Student: What are the two sequences?

Tutor: The target is a NIPSNAP domain-containing protein from Sphingomonadaceae: MIVEERNYSFAPADIGPFLAIYEKEGVHIAKRVLGNLLGYFRTEIGPDLNEIVHLWGFEDLNDRAVRRQALWADPEWRAFAARCPSPVRQRNRLLMPTAWSPIR

The starting binder is a nanobody: QVQLVESGGGSVQAGGSLRLSCAASGYIDDDLVFGWFRQAPGKEREGVAALLVFSGSTYYADSVKGRFTVSLDNAKNTVYLQMNSLKPEDTALYYCAADFMVLDGALDPEKYDYWGQGTQVTVSA

Student: Where do they meet?

Tutor: The site spans the target's helical residues from Arg64 to Ala82, a loop at Ser86 and Pro87, and strand residues including Arg6, Gln90 and Leu94. Numbering is sequential along each chain, rather than by an antibody scheme. All structures and effects here are computed by comparing predicted interfaces, and none is measured. Every change is in the binder, and each variant is judged against the parent, the best design so far.

Student: What does Tyr27→Leu/Phe100→Met do?

Tutor: It is predicted to bind far more weakly. In the parent, Tyr27 in CDR1 rests against the target's Trp72 and Cys84, and Phe100 in CDR3 also meets Trp72. Flat rings suit a tryptophan surface, and both are removed here. The variant has no reliable pose, so its new contacts are unknown.

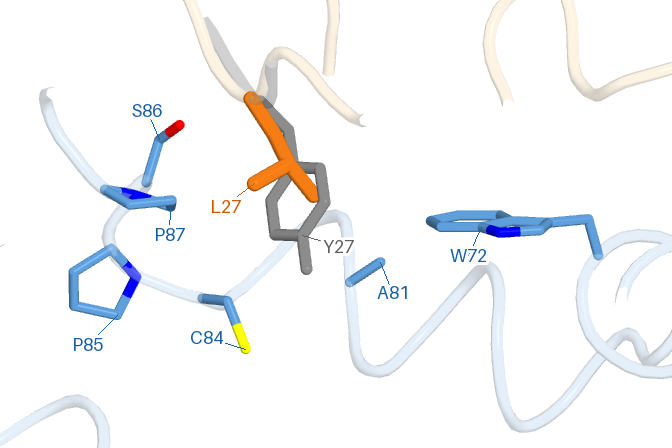
Tyr27→Leu overlaid on the parent's pose near target Trp72 and Cys84, with the old side chain gray, the new one orange and target residues blue. Each close-up shows one of several predicted models, with close polar atoms joined by dashes; some don't hold up in repeat predictions, and the text doesn't count them.

Student: And Tyr27→Met/Phe54→Trp?

Tutor: That is expected to hurt. Phe54 in CDR2 lies against the target's Arg64 and Leu94. Tryptophan may be too bulky there, or methionine may replace the ring at 27 poorly. The docking is too uncertain to tell.

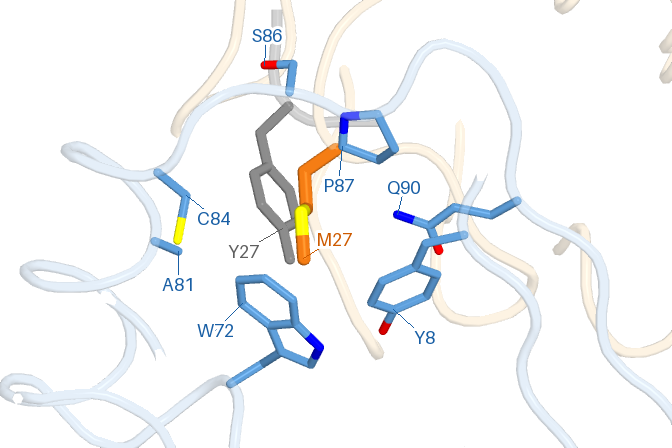
Tyr27→Met with target Trp72, Cys84 and Pro87.

Student: What about Asp29→Arg/Phe100→Ile?

Tutor: It comes out far behind in the prediction, with no dependable pose. Asp29 in CDR1 forms a salt bridge with the target's Arg6, so arginine would put like charges together. Isoleucine also removes the ring beside the target's Trp72, and either could matter.

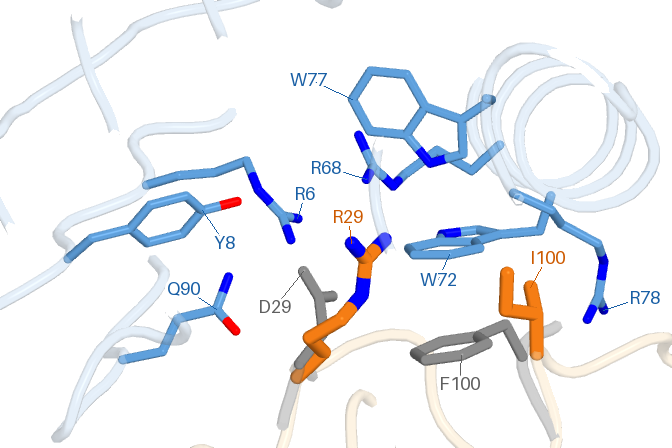
Asp29→Arg/Phe100→Ile overlaid on the parent's pose, with target Arg6 and Trp72.

Student: How does Leu52→Arg/Ala106→Val fare?

Tutor: It is predicted to be neutral. Neither position, in CDR2 and CDR3 respectively, holds a steady target contact before or after. Elsewhere, the binder's Asp29 gains packing against Trp72 and its Tyr114 a hydrogen bond to Arg78, while Met101 loses its backbone hydrogen bond to Gln69. The parent stays.

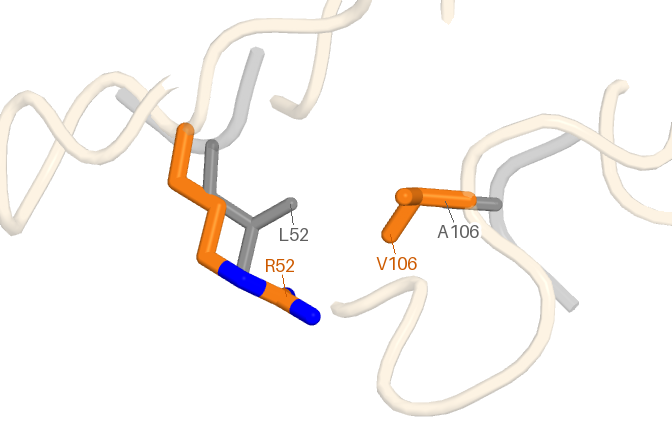
Leu52→Arg/Ala106→Val, with no target residue near enough to draw.

Student: What happens with Asp29→Trp/Asp31→Tyr?

Tutor: Binding is predicted to weaken sharply. Asp31 in CDR1 pairs with the target's Arg64 and Arg68 and hydrogen-bonds to Trp72. No trustworthy pose emerges, but neutral rings cannot replace those salt bridges or the one from Asp29, a plausible cost on such an arginine-rich surface.

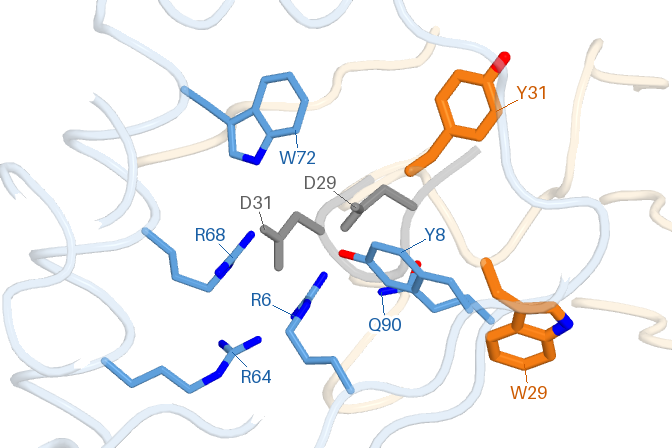
Asp29→Trp/Asp31→Tyr overlaid on the parent's pose, with target Arg6, Arg64 and Arg68.

Student: And Asp29→Glu/Leu103→Pro?

Tutor: This is expected to hurt badly, and its placement is uncertain. Glutamate keeps the charge that pairs with the target's Arg6 but reaches farther. Leu103 in CDR3 sits against the target's Ala65, and proline could both shrink that contact and distort the loop. Keeping the charge is not enough in this combination.

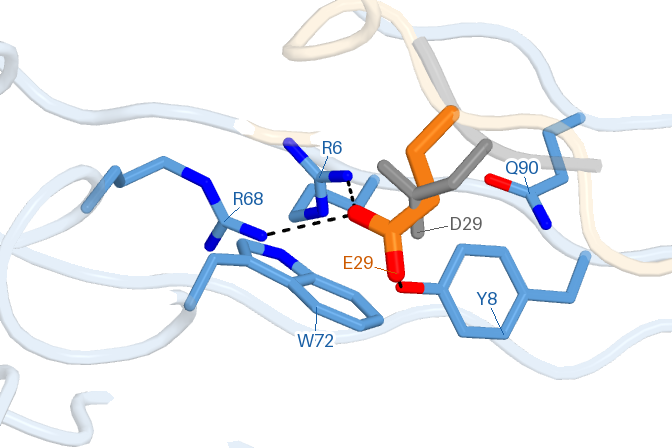
Asp29→Glu with target Arg6, Tyr8 and Gln90.

Student: What of Tyr27→Arg/Tyr114→Glu?

Tutor: It is predicted to be strongly deleterious. Tyr114 in CDR3 only grazes the target's Arg78, which an acid could in principle pair with. Arginine at 27, though, brings charge to the largely nonpolar patch at the target's Trp72 and Cys84. Without a settled pose, that explanation is tentative.

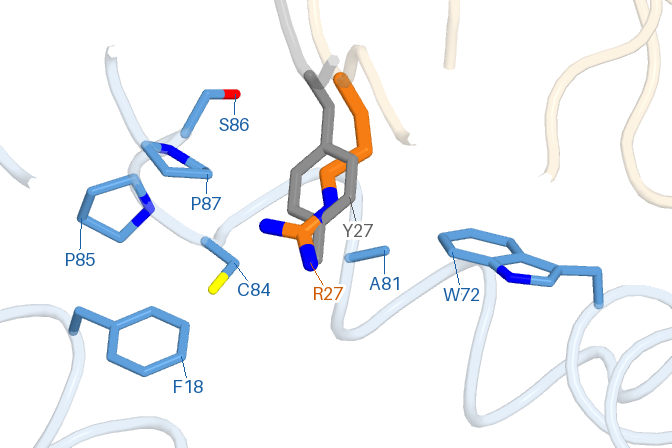
Tyr27→Arg with target Phe18, Trp72 and Cys84.

Student: How about Phe54→Gly/Phe100→Tyr?

Tutor: It comes out behind in the prediction. Glycine removes the side chain lying on the target's Arg64 and Leu94 and makes the loop more flexible, while tyrosine keeps a ring available for Trp72. Position 54 is the likelier culprit, though the pose is unreliable.

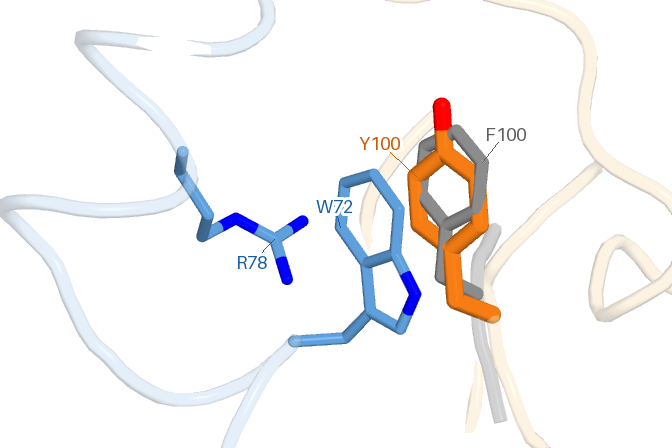
Phe100→Tyr with target Trp72 and Arg78.

Student: And Phe54→Tyr/Phe100→Ser?

Tutor: That variant is predicted to bind much more weakly, with no convincing pose. Serine is too small to cover the target's Trp72 as phenylalanine does, and the added hydroxyl at 54 may fit poorly near the target's Leu94.

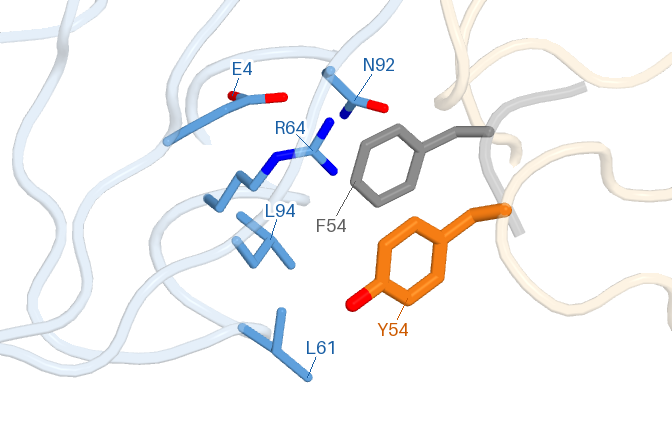
Phe54→Tyr with target Leu61, Arg64 and Leu94.

Student: What does Met101→Gln/Asp113→Tyr do?

Tutor: It is expected to hurt a great deal. Both lie in CDR3: Met101 stretches across the target's Ala65, Arg68, Gln69 and Trp72, and Asp113 pairs with Arg78. The variant cannot be placed with confidence, but a polar amide may pack less well than methionine, and tyrosine gives up the charge.

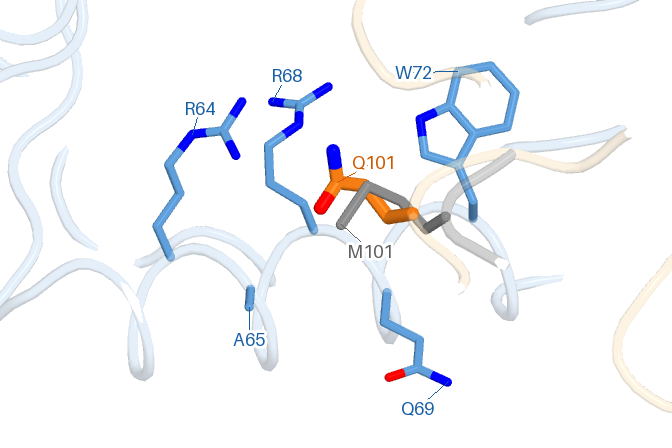
Met101→Gln with target Ala65, Arg68, Gln69 and Trp72.

Student: What about Tyr27→Ile/Tyr114→His?

Tutor: It falls far behind in the prediction, and the docking is unresolved. Histidine alters only a marginal contact with the target's Arg78, so suspicion falls on isoleucine. Being hydrophobic may not be enough to stand in for tyrosine against the target's Trp72 and Cys84.

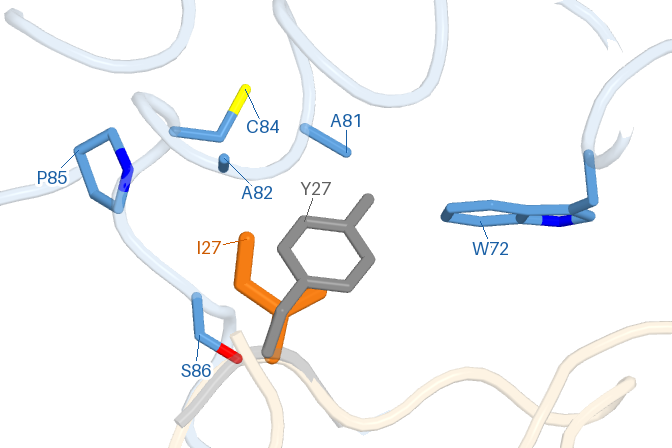
Tyr27→Ile overlaid on the parent's pose, with target Trp72, Ala81 and Cys84.

Student: And Gly26→Leu/Val33→Thr?

Tutor: This is predicted to strengthen binding, and it becomes the parent. Both sit in CDR1. Gly26 makes a backbone hydrogen bond to the target's Ser86, whereas leucine only brushes that residue. Position 33 has no steady contact either way.

Around them, the binder's Tyr27 leaves Trp72 and Cys84 for Pro87 and Gln90, its Gln1 gains a hydrogen bond to the Ala82 backbone, and its Asp30 loses a backbone bond to Gln90. A reshaped loop may explain the gain, but neither change can be credited alone.

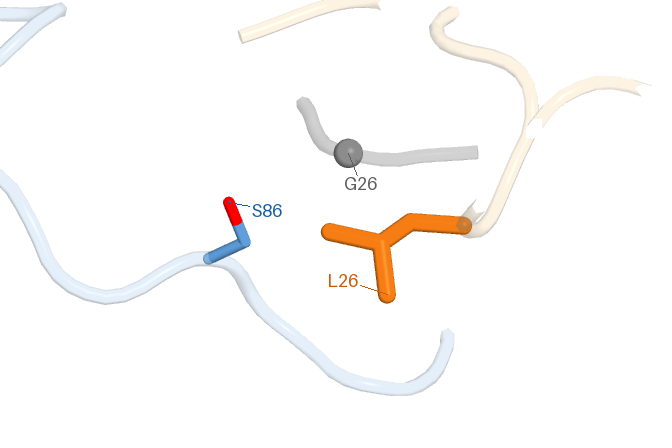
Gly26→Leu beside target Ser86, with the earlier binder overlaid on the new pose.

Student: How does Tyr27→Leu/Met101→Asn fare?

Tutor: It is predicted to be highly deleterious, and no firm pose results. Leucine removes the ring now resting on the target's Pro87 and Gln90. Asparagine is shorter and more polar than Met101, so it probably cannot span the target's Ala65, Arg68 and Gln69.

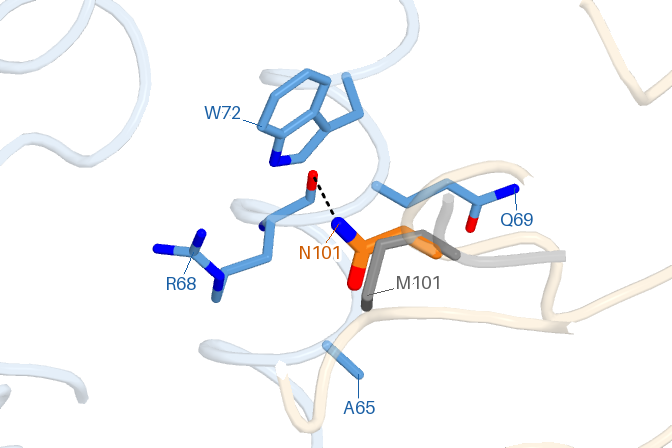
Met101→Asn with target Ala65, Arg68 and Gln69.

Student: What about Asp99→Glu/Asp113→Ile?

Tutor: It is predicted to bind more tightly, so both changes carry forward. In the parent, both CDR3 aspartates pair with the target's Arg78. Glu99 keeps its salt bridge, while Ile113 hardly reaches the arginine, suggesting that an acid at 113 is dispensable here.

The binder's Leu26 now packs against Ser86 and its Tyr27 against Val88, while Gln1 loses its bond to Ala82 and Leu103 a contact with Gln69. These shifts do not clearly explain the gain.

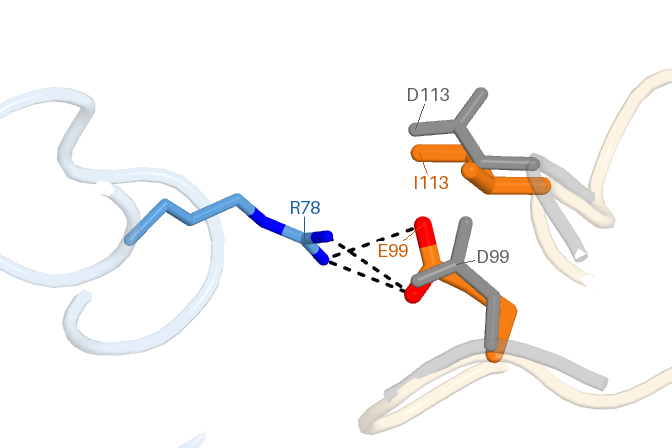
Asp99→Glu/Asp113→Ile with target Arg78.

Student: And Tyr27→Trp/Phe54→Tyr?

Tutor: It is predicted to weaken binding greatly. The parent's Tyr27 lies along the target's Val88, Arg89 and Gln90, hydrogen-bonding to the Gln90 backbone. Tryptophan instead sits among the target's Tyr8, Phe18, Trp77, Ala81, Cys84 and Pro87. Phe54 packs against the target's Leu61 and Arg64, but Tyr54 merely skims Arg64, Asn92 and Leu94.

The binder's Asp29 also trades a hydrogen bond to Gln90 for a salt bridge to Arg68. The new hydrophobic contacts apparently do not make up for loosening the hold on the strand and at 54.

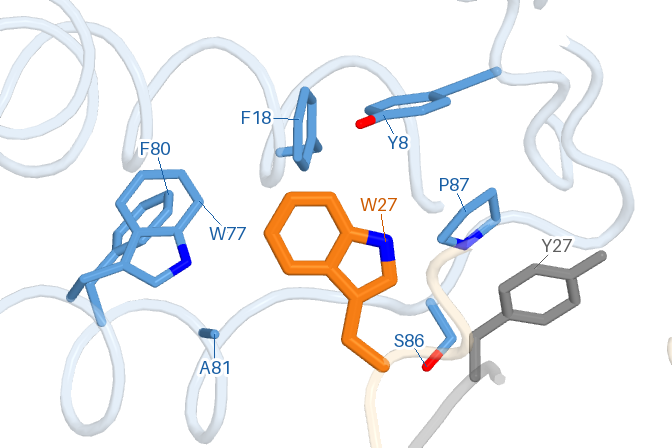
Tyr27→Trp with target Tyr8, Phe18 and Trp77, and the parent overlaid on the new pose.

Student: What happens with Gly56→Arg/Phe100→Tyr?

Tutor: It is expected to help, and it becomes the parent. Position 56 in CDR2 has no steady contact before or after, and Tyr100 packs against the target's Trp72 as phenylalanine does. The binder's Asp31 gains a salt bridge to Arg6, its Phe54 reaches Asn92 and Arg93, and its Asp30 no longer sits near the like-charged Glu4. Packing of Asp31 on Arg68 and of Met101 on Ala65 is lost.

The benefit may be indirect, and neither change is isolated. It does suggest that glycine was the trouble in Phe54→Gly/Phe100→Tyr, although the parents differ.

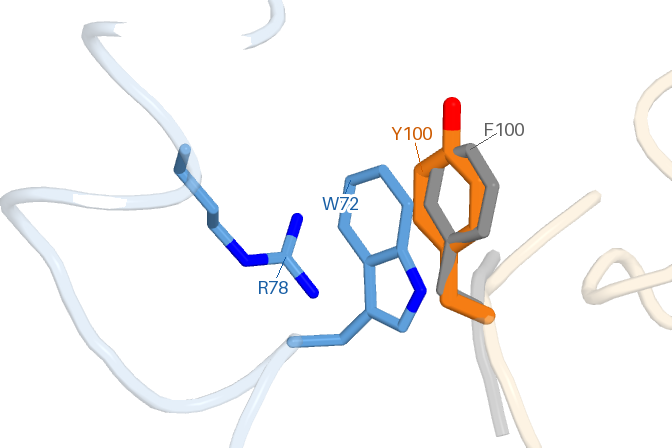
Phe100→Tyr with target Trp72 and Arg78.

Student: Which design is best overall?

Tutor: This one, carrying Gly26→Leu/Val33→Thr/Gly56→Arg/Asp99→Glu/Phe100→Tyr/Asp113→Ile. It comes out far ahead of the start in the prediction, with a confidently modelled interface.

Its sequence is: QVQLVESGGGSVQAGGSLRLSCAASLYIDDDLTFGWFRQAPGKEREGVAALLVFSRSTYYADSVKGRFTVSLDNAKNTVYLQMNSLKPEDTALYYCAAEYMVLDGALDPEKYIYWGQGTQVTVSA

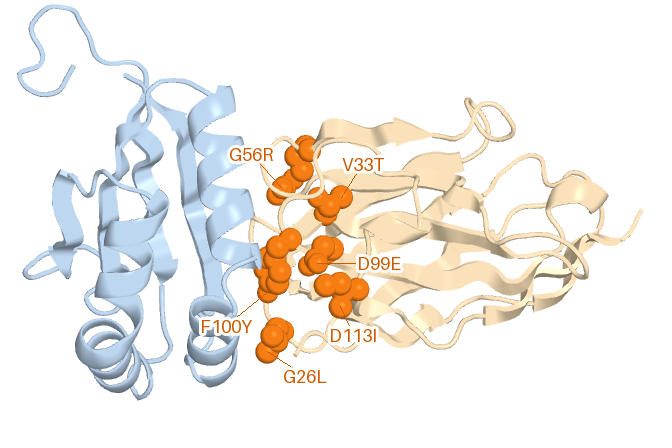
The final complex, with the target pale blue, the binder pale orange and side chains that differ from the start as orange spheres.

Student: So what does this target want from a binder?

Tutor: The predictions favor acids facing its arginines: the binder's Asp29 at Arg6, Asp31 at Arg6, Arg64 and Arg68, and Glu99 at Arg78. Hydrogen bonds from the binder's Asp30 to Asn92 and Tyr114 to Arg78 add to these.

They also favor particular rings in the binder: Tyr27 along the strand from Val88 to Gln90, Phe54 against Arg64 and Asn92 to Leu94, and tyrosine or phenylalanine at 100 against Trp72. The binder's Met101 and Leu103 supply nonpolar packing on the helix at Ala65, Arg68 and Gln69.

Avoid replacing Tyr27 or Phe54, stripping the CDR1 acids, removing the ring at 100, or putting a polar amide at 101. Every such variant is predicted to bind more weakly, though changes come in pairs, so individual blame is inferred. The predictions leave more freedom at the margins, at binder positions 26, 33, 52, 56, 106 and 113.